Designing an antibody against a DUF3343 domain

How does an antibody grip a patch of helix and loop where small hydrophobic side chains, exposed backbone and charged groups lie side by side? Every polar group it buries gives up water and needs a new partner. That is the problem at this site on a DUF3343 domain-containing protein from a Planctomycetota bacterium.

Target sequence: MSHKAGVLLVFQSIHQVLAAEKVLVEGGVSSDLVPVPKEVSPNCGMAIVIAAGDRARALALLERTPPLRMMEDWAP

Starting antibody Fv: VH: EVQLLESGGGLVQPGGSLRLSCAASGFTLSSYNMAWVRQAPGKGLEWVSLLNADNGRIYYADSVKGRFTISRDNSKNTLFLQMNRLRVEDTAVYFCVRIRNDGSYAMELWGRGTLVTVSS VL: DIQMTQSPSTLSASVGDRVTMTCRASQTVSAFLAWYQQKPGKAPKLLIYQASNLASGIPSRFSGSGSGTEFTLTISSLQPDDVATYYCQQNLVLYTFGLGTKVEIK

Modelled complex:
Amino acid sequence: MSHKAGVLLVFQSIHQVLAAEKVLVEGGVSSDLVPVPKEVSPNCGMAIVIAAGDRARALALLERTPPLRMMEDWAP
Amino acid sequence: EVQLLESGGGLVQPGGSLRLSCAASGFTLSSYNMAWVRQAPGKGLEWVSLLNADNGRIYYADSVKGRFTISRDNSKNTLFLQMNRLRVEDTAVYFCVRIRNDGSYAMELWGRGTLVTVSS
Amino acid sequence: DIQMTQSPSTLSASVGDRVTMTCRASQTVSAFLAWYQQKPGKAPKLLIYQASNLASGIPSRFSGSGSGTEFTLTISSLQPDDVATYYCQQNLVLYTFGLGTKVEIK
Repeated sequence: MSHKAGVLLVFQSIHQVLAAEKVLVEGGVSSDLVPVPKEVSPNCGMAIVIAAGDRARALALLERTPPLRMMEDWAP
Repeated sequence: EVQLLESGGGLVQPGGSLRLSCAASGFTLSSYNMAWVRQAPGKGLEWVSLLNADNGRIYYADSVKGRFTISRDNSKNTLFLQMNRLRVEDTAVYFCVRIRNDGSYAMELWGRGTLVTVSS
Repeated sequence: DIQMTQSPSTLSASVGDRVTMTCRASQTVSAFLAWYQQKPGKAPKLLIYQASNLASGIPSRFSGSGSGTEFTLTISSLQPDDVATYYCQQNLVLYTFGLGTKVEIK
């Protein structure tokens, strides 16, 4: 298990964040909604953090709601 | 040595309850996603429940929702399955499983299983 | 709900034969597919994870392939110790097992 901070998933809107979070939870991925500055997410103030080891499964689950971008080694 | 050992199976009437235990040795149970899988006699495998290690979220198969409860006691390094309102179709060998911790999510370590028989 | 269909349900082959069995998912599971071996009276044992990765301690005659909806488990040279039932399992959206392929020696 990595001690590194997680992977941040950024979406275009709060609606997409909430939809993505629902998909990740239903698929069994540990995820957290976190507030983020406008520089990170200009269109909404929230994003999702997941463990780095879950990146591939999370992206496969999110095929229909893909993130706008991913940020590695995210730490608050 | 790394192993899982289930106990608590037995014969019970429909509507009854049983509590299964799964003792983990050789590793810290709370560091892994853990699951229960069952197999009715002569049948295939059916996932029953999942406990997510990181955030404590719990998932159930539709067939057992509202009747079964997965839990753990970290001080005893033990996973539990409380089974209430048991039905004949719950008759099965119940396996405790450890999920791989590398993002593959495969069931890498299995106990020997414990038999639950629900008979009227 | 993801359905997993295994074929054939029973497979008879001779020692030394190349044995192939298939697993089909009702929707894409990407590479999140595992294979398990189960002998009568025993717990299942993980053979293959993420479609093609051989689990620790599993003989190299076992291999897995596929992605998306179609997956194959191959035993390159069937041995007597390989008599068992083989289950595929999708593990993208929680867990669903196939019904199994029983392998016999004729």

None of these antibodies has been made or assayed, so all structures and binding effects are predictions. Numbering is sequential along each chain.

At the start, heavy-chain N52, D54, R57 and Y59 meet the target between V25 and S30. Heavy-chain Y105 and light-chain F32 and L92 gather around target R57 and its helix. Each variant is built on, and compared with, the best design so far.

Q: What does heavy-chain N52L + I99V do?

A: The modelled interface improves, and both mutations are kept. N52 hydrogen-bonds to target S30 and the G28 backbone, whereas leucine simply rests against G28. Heavy-chain Y105 gains a hydrogen bond to target R57. Position 99 has no steady target contact either way, but neither mutation can be credited alone.

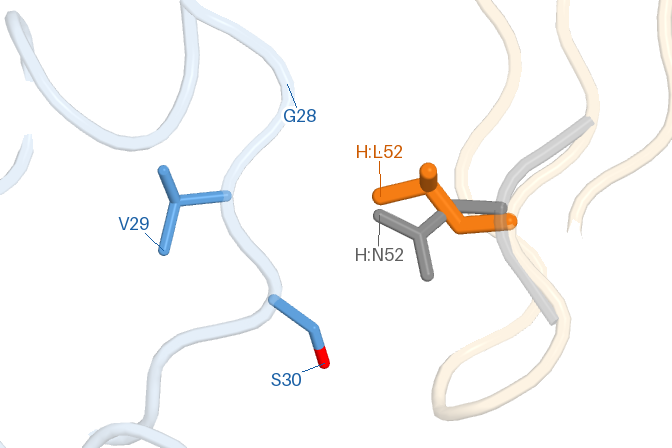
Heavy-chain N52L beside target G28, V29 and S30, with the old side chain gray, the new one orange and the target blue. Here and below, any dashes link polar atoms that lie close in one sampled model; the text follows the consensus of the predictions, so the two can differ.

Q: How does heavy-chain D54G + Y59I fare?

A: It is computed to be unfavorable. Y59 lies against target V25 and G28 and hydrogen-bonds to the V25 backbone. Isoleucine has no hydroxyl and only grazes V25, while glycine drops a faint contact. New contacts elsewhere, including a salt bridge from heavy-chain R57 to target E21, apparently cannot compensate.

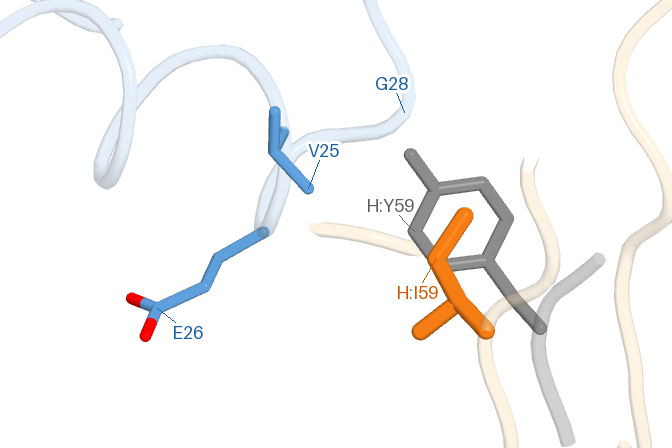
Heavy-chain Y59I with target V25, E26 and G28.

Q: What about heavy-chain N55Y + R57G?

A: The modelled interface deteriorates sharply, leaving no reliable placement for the antibody. The original side chains supply a hydrogen bond to target S30 and packing against V25, and either loss could matter.

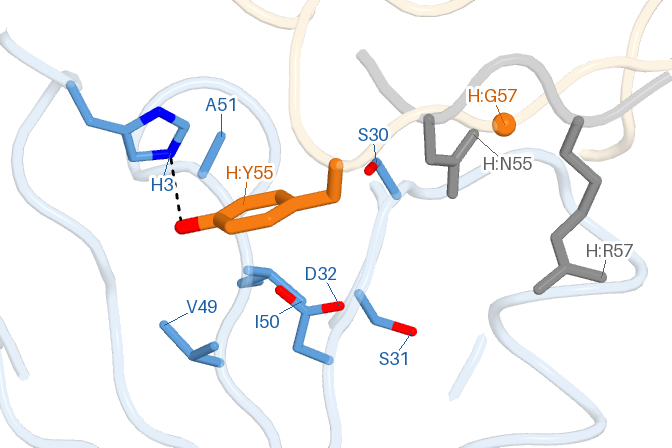
Heavy-chain N55Y + R57G with target H3, S30 to D32 and V49 to A51.

Q: And heavy-chain L52F + R57Y?

A: This pair is computed to be highly unfavorable, and its binding position is uncertain. Two rigid rings may fit poorly where leucine meets target G28 and arginine's flexible chain meets V25.

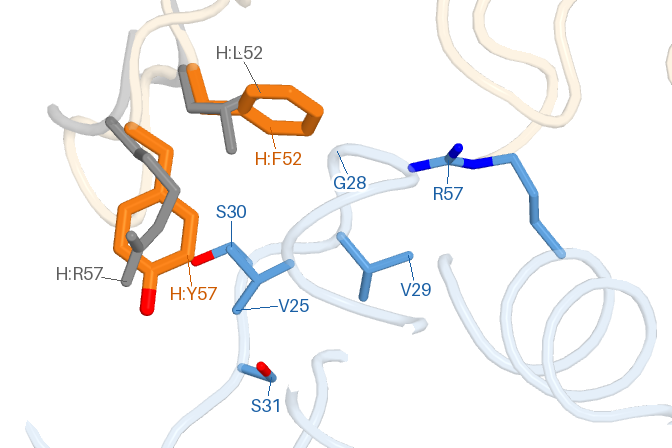
Heavy-chain L52F + R57Y laid onto the earlier pose, near target V25, G28 to S31 and R57.

Q: What does heavy-chain L52Q do alone?

A: The modelled interface deteriorates. Glutamine still lies against target G28 and adds a hydrogen bond to its backbone. Target R57 gains a bond to the light-chain N91 backbone but loses the one to heavy-chain Y105, possibly a poor trade.

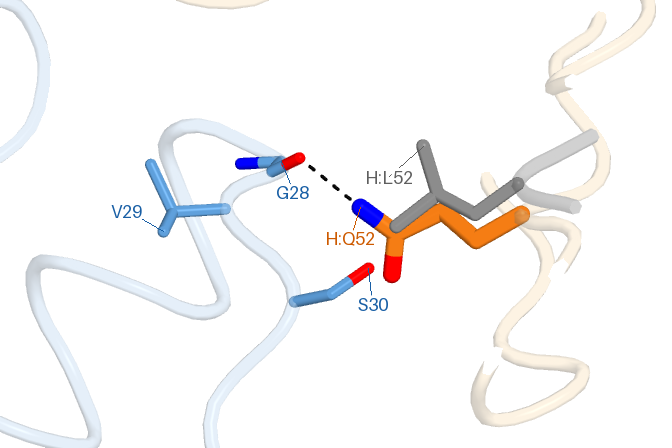
Heavy-chain L52Q with target G28, V29 and S30.

Q: How about heavy-chain D54K + light-chain N91D?

A: The pair is computed to be favorable and is carried forward. Lysine settles against target S30, which aspartate only brushed. The backbones of light-chain D91 and heavy-chain G103 now hydrogen-bond to target R57, while heavy-chain Y105 loses its bond there and packs against G28. Charge matching plausibly helps, with lysine near target D32 and aspartate near target R57.

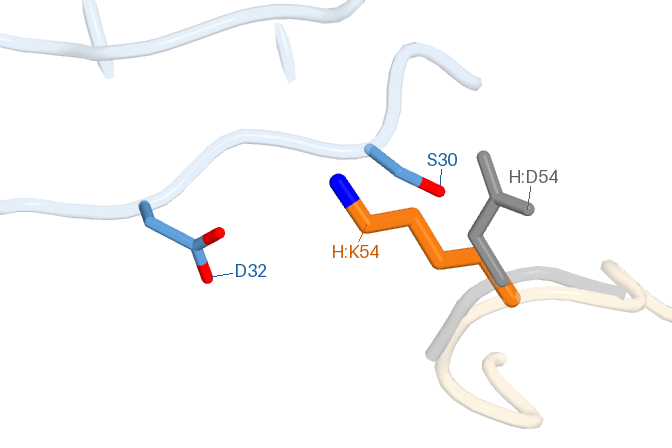
Heavy-chain D54K with target S30 and D32.

Q: What comes of heavy-chain K54Y + light-chain D91E?

A: The modelled interface is about as good as before, so the pair is not kept. Tyrosine spreads over target S2, H3, S30, S31 and A51, and glutamate adds a salt bridge to target R57. Light-chain F32 and L92, however, lose target A60. A broader footprint is not automatically a better one.

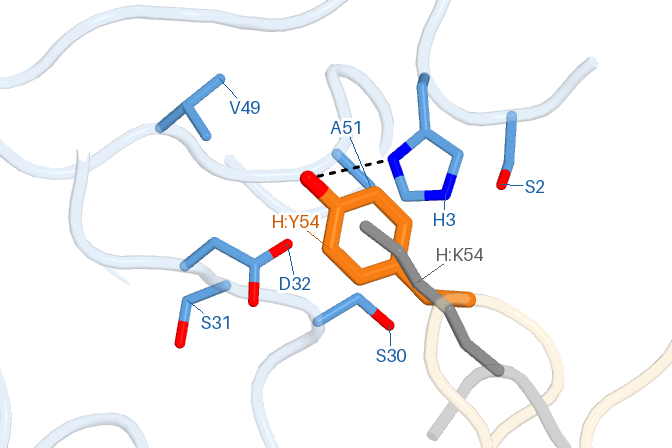
Heavy-chain K54Y with target S2, H3, S30 to D32, V49 and A51.

Q: What is the effect of heavy-chain N55A?

A: It is computed to be unfavorable. Asparagine only skims target S30 here, and alanine makes no steady contact. So small a loss hardly explains the result; asparagine may also support the loop's shape.

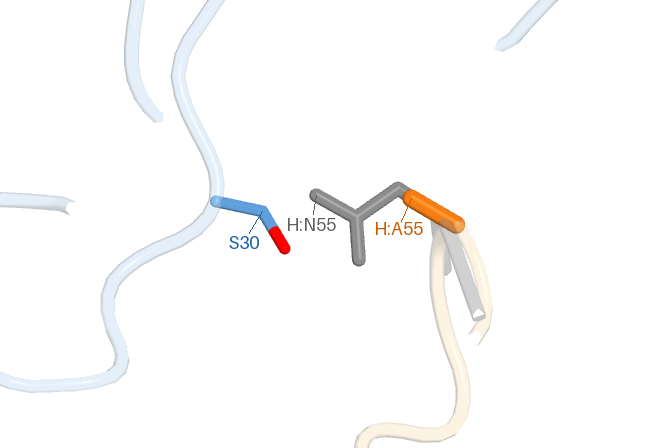
Heavy-chain N55A with target S30.

Q: And light-chain T28A?

A: The computed effect is neutral, and threonine stays. Its glancing contact with target E63 disappears, suggesting that this edge contributes little.

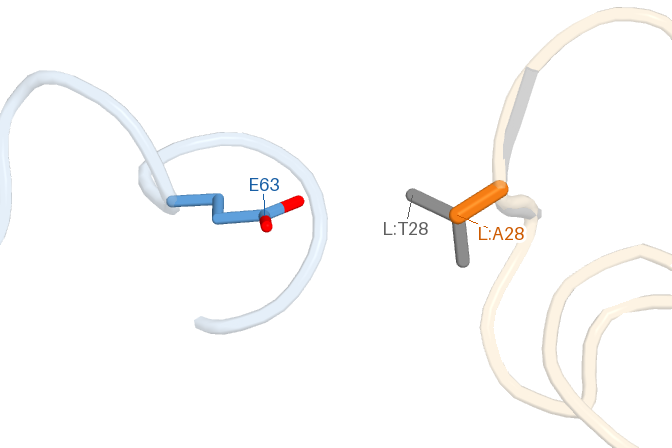
Light-chain T28A with target E63.

Q: What happens with heavy-chain Y59D + light-chain S30G?

A: The modelled interface deteriorates badly, with no dependable pose. The serine only brushes target A60, so suspicion falls on losing the tyrosine's packing and backbone bond at V25. Aspartate would also bring negative charge near target E26.

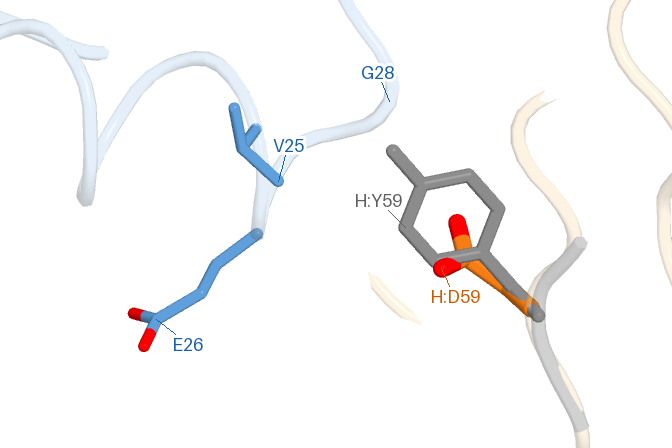
Heavy-chain Y59D laid onto the earlier pose, near target V25, E26 and G28.

Q: How does heavy-chain K54N + Y105A turn out?

A: It is computed to be unfavorable. Asparagine loosens the contact with target S30. Alanine still touches target R57 but loses tyrosine's packing and hydrogen bond at G28. The backbone bonds from heavy-chain G103 and light-chain D91 to that arginine also vanish, so the ring may help organize its surroundings.

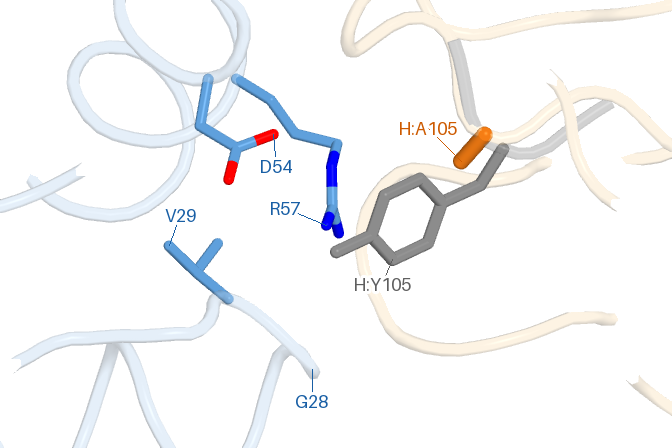
Heavy-chain Y105A with target G28, V29, D54 and R57.

Q: What about light-chain F32P + L92F?

A: The modelled interface deteriorates greatly, and the antibody shifts position. F32 and L92 originally cover target A56, R57, A60 and L61. Proline instead meets target L68, and the new phenylalanine meets L59 and P67 to M70. These contacts seem a poor substitute for the original helix face.

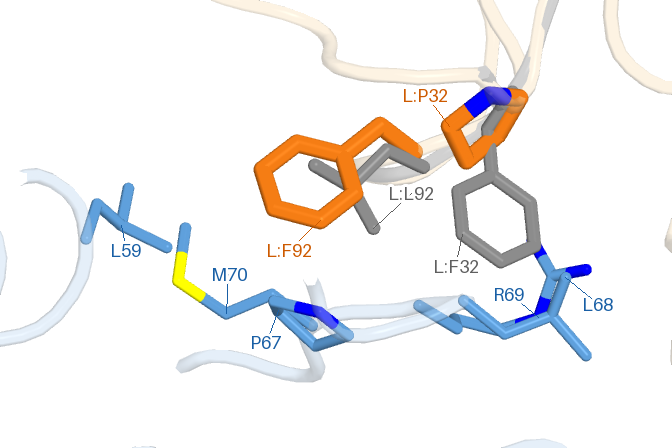
Light-chain F32P + L92F with target L59 and P67 to M70, the old binder laid onto the new pose.

Q: What does heavy-chain L52Q do on the current design?

A: Here it is computed to be favorable, and it is kept. Glutamine replaces leucine's packing with a hydrogen bond to the target G28 backbone. Heavy-chain Y105 moves from G28 to hydrogen-bond with target D54, and light-chain F32 leaves A60. The earlier attempt lacked heavy-chain K54 and light-chain D91, so the reversal suggests that glutamine's value depends on these neighbors.

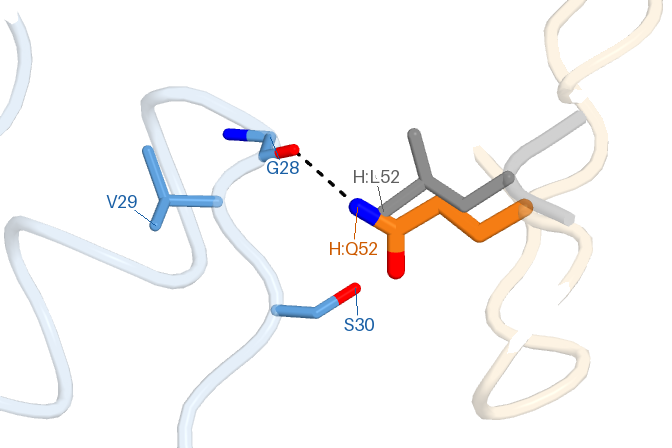
Heavy-chain L52Q beside target G28, V29 and S30.

Q: How does heavy-chain Q52N + G103R fare?

A: The modelled interface deteriorates. Both positions keep their hydrogen bonds, and the new arginine reaches target G53. But two salt bridges present in the best design so far are lost, heavy-chain K54 to target D32 and light-chain D91 to target R57, which probably accounts for the decline.

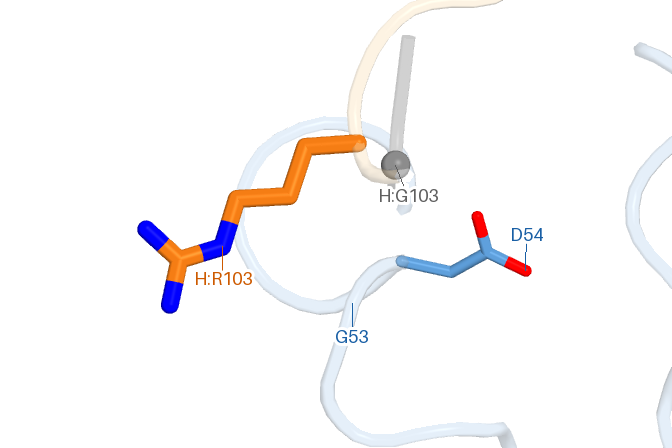
Heavy-chain G103R with target G53 and D54.

Q: And heavy-chain G103T?

A: The modelled interface holds level, so glycine stays. Threonine preserves the backbone bond to target R57 and adds contact with G53, to no evident benefit.

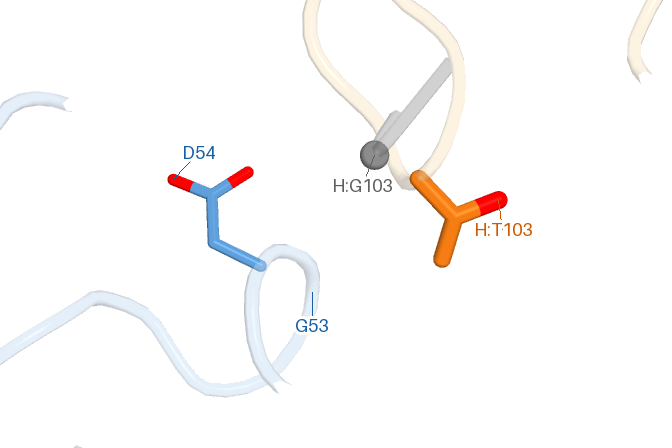
Heavy-chain G103T with target G53 and D54.

Q: What follows from heavy-chain K54N + Y105Q?

A: It is computed to be strongly unfavorable. Asparagine cannot replace lysine's salt bridge to target D32. Glutamine keeps contact with target R57 but loses tyrosine's packing and hydrogen bond at target D54. New hydrogen bonds from heavy-chain N55 and light-chain L92 do not rescue it.

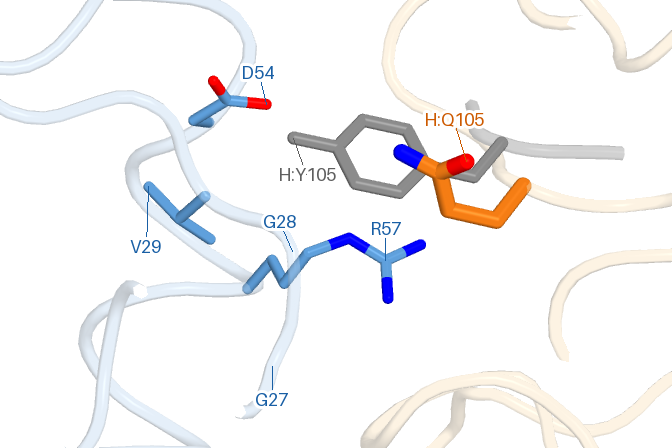
Heavy-chain Y105Q with target G27 to V29, D54 and R57.

Q: What does light-chain F32L do?

A: The modelled interface deteriorates. Phenylalanine spans target A56 and R57, while leucine reaches only R57. The broad, flat ring seems to suit this helix surface better.

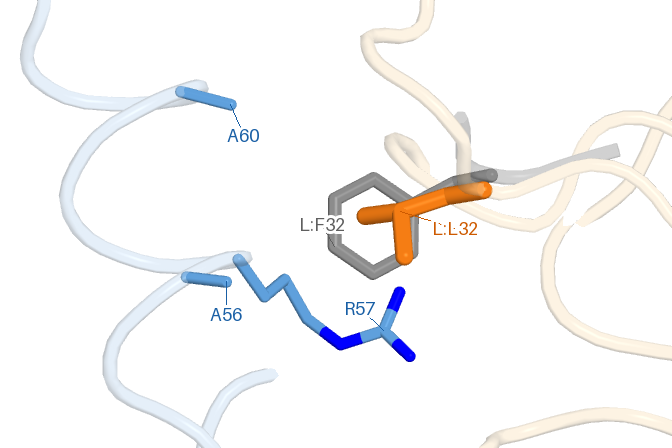
Light-chain F32L with target A56, R57 and A60.

The best design overall carries heavy-chain N52Q + D54K + I99V and light-chain N91D. It is computed to be far more favorable than the start, with moderate confidence in its predicted interface.

Final sequence: VH: EVQLLESGGGLVQPGGSLRLSCAASGFTLSSYNMAWVRQAPGKGLEWVSLLQAKNGRIYYADSVKGRFTISRDNSKNTLFLQMNRLRVEDTAVYFCVRVRNDGSYAMELWGRGTLVTVSS VL: DIQMTQSPSTLSASVGDRVTMTCRASQTVSAFLAWYQQKPGKAPKLLIYQASNLASGIPSRFSGSGSGTEFTLTISSLQPDDVATYYCQQDLVLYTFGLGTKVEIK

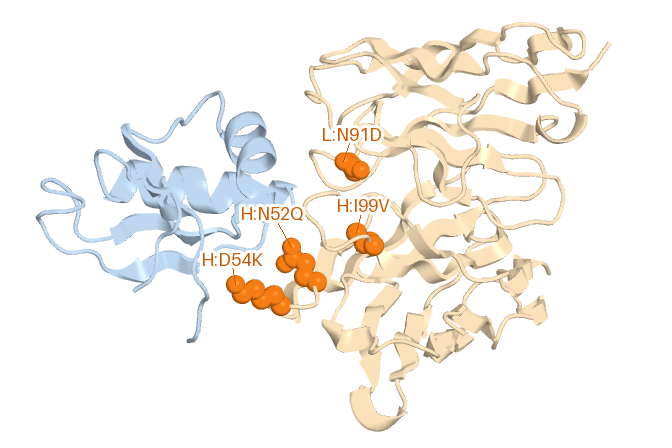
The final complex, with the target pale blue, the binder pale orange and side chains that differ from the start as orange spheres.

The predictions favor surrounding target R57 with aromatic rings at heavy-chain 105 and light-chain 32, an acid at light-chain 91, and backbone hydrogen bonds from that acid and heavy-chain 103. Light-chain L92 extends the hydrophobic cover to target A60 and L61.

On the other side, they favor tyrosine at heavy-chain 59 and arginine at heavy-chain 57 against target V25, and asparagine at heavy-chain 55. Lysine at heavy-chain 54 pairs with target D32. Glutamine at heavy-chain 52 bonds to the target G28 backbone, but is favored only with heavy-chain K54 and light-chain D91 present.

The predictions discourage giving up the aromatic rings, heavy-chain R57 or the salt bridges, though much of that evidence comes from paired mutations. Extra contact at heavy-chain 103 brings no computed gain by itself.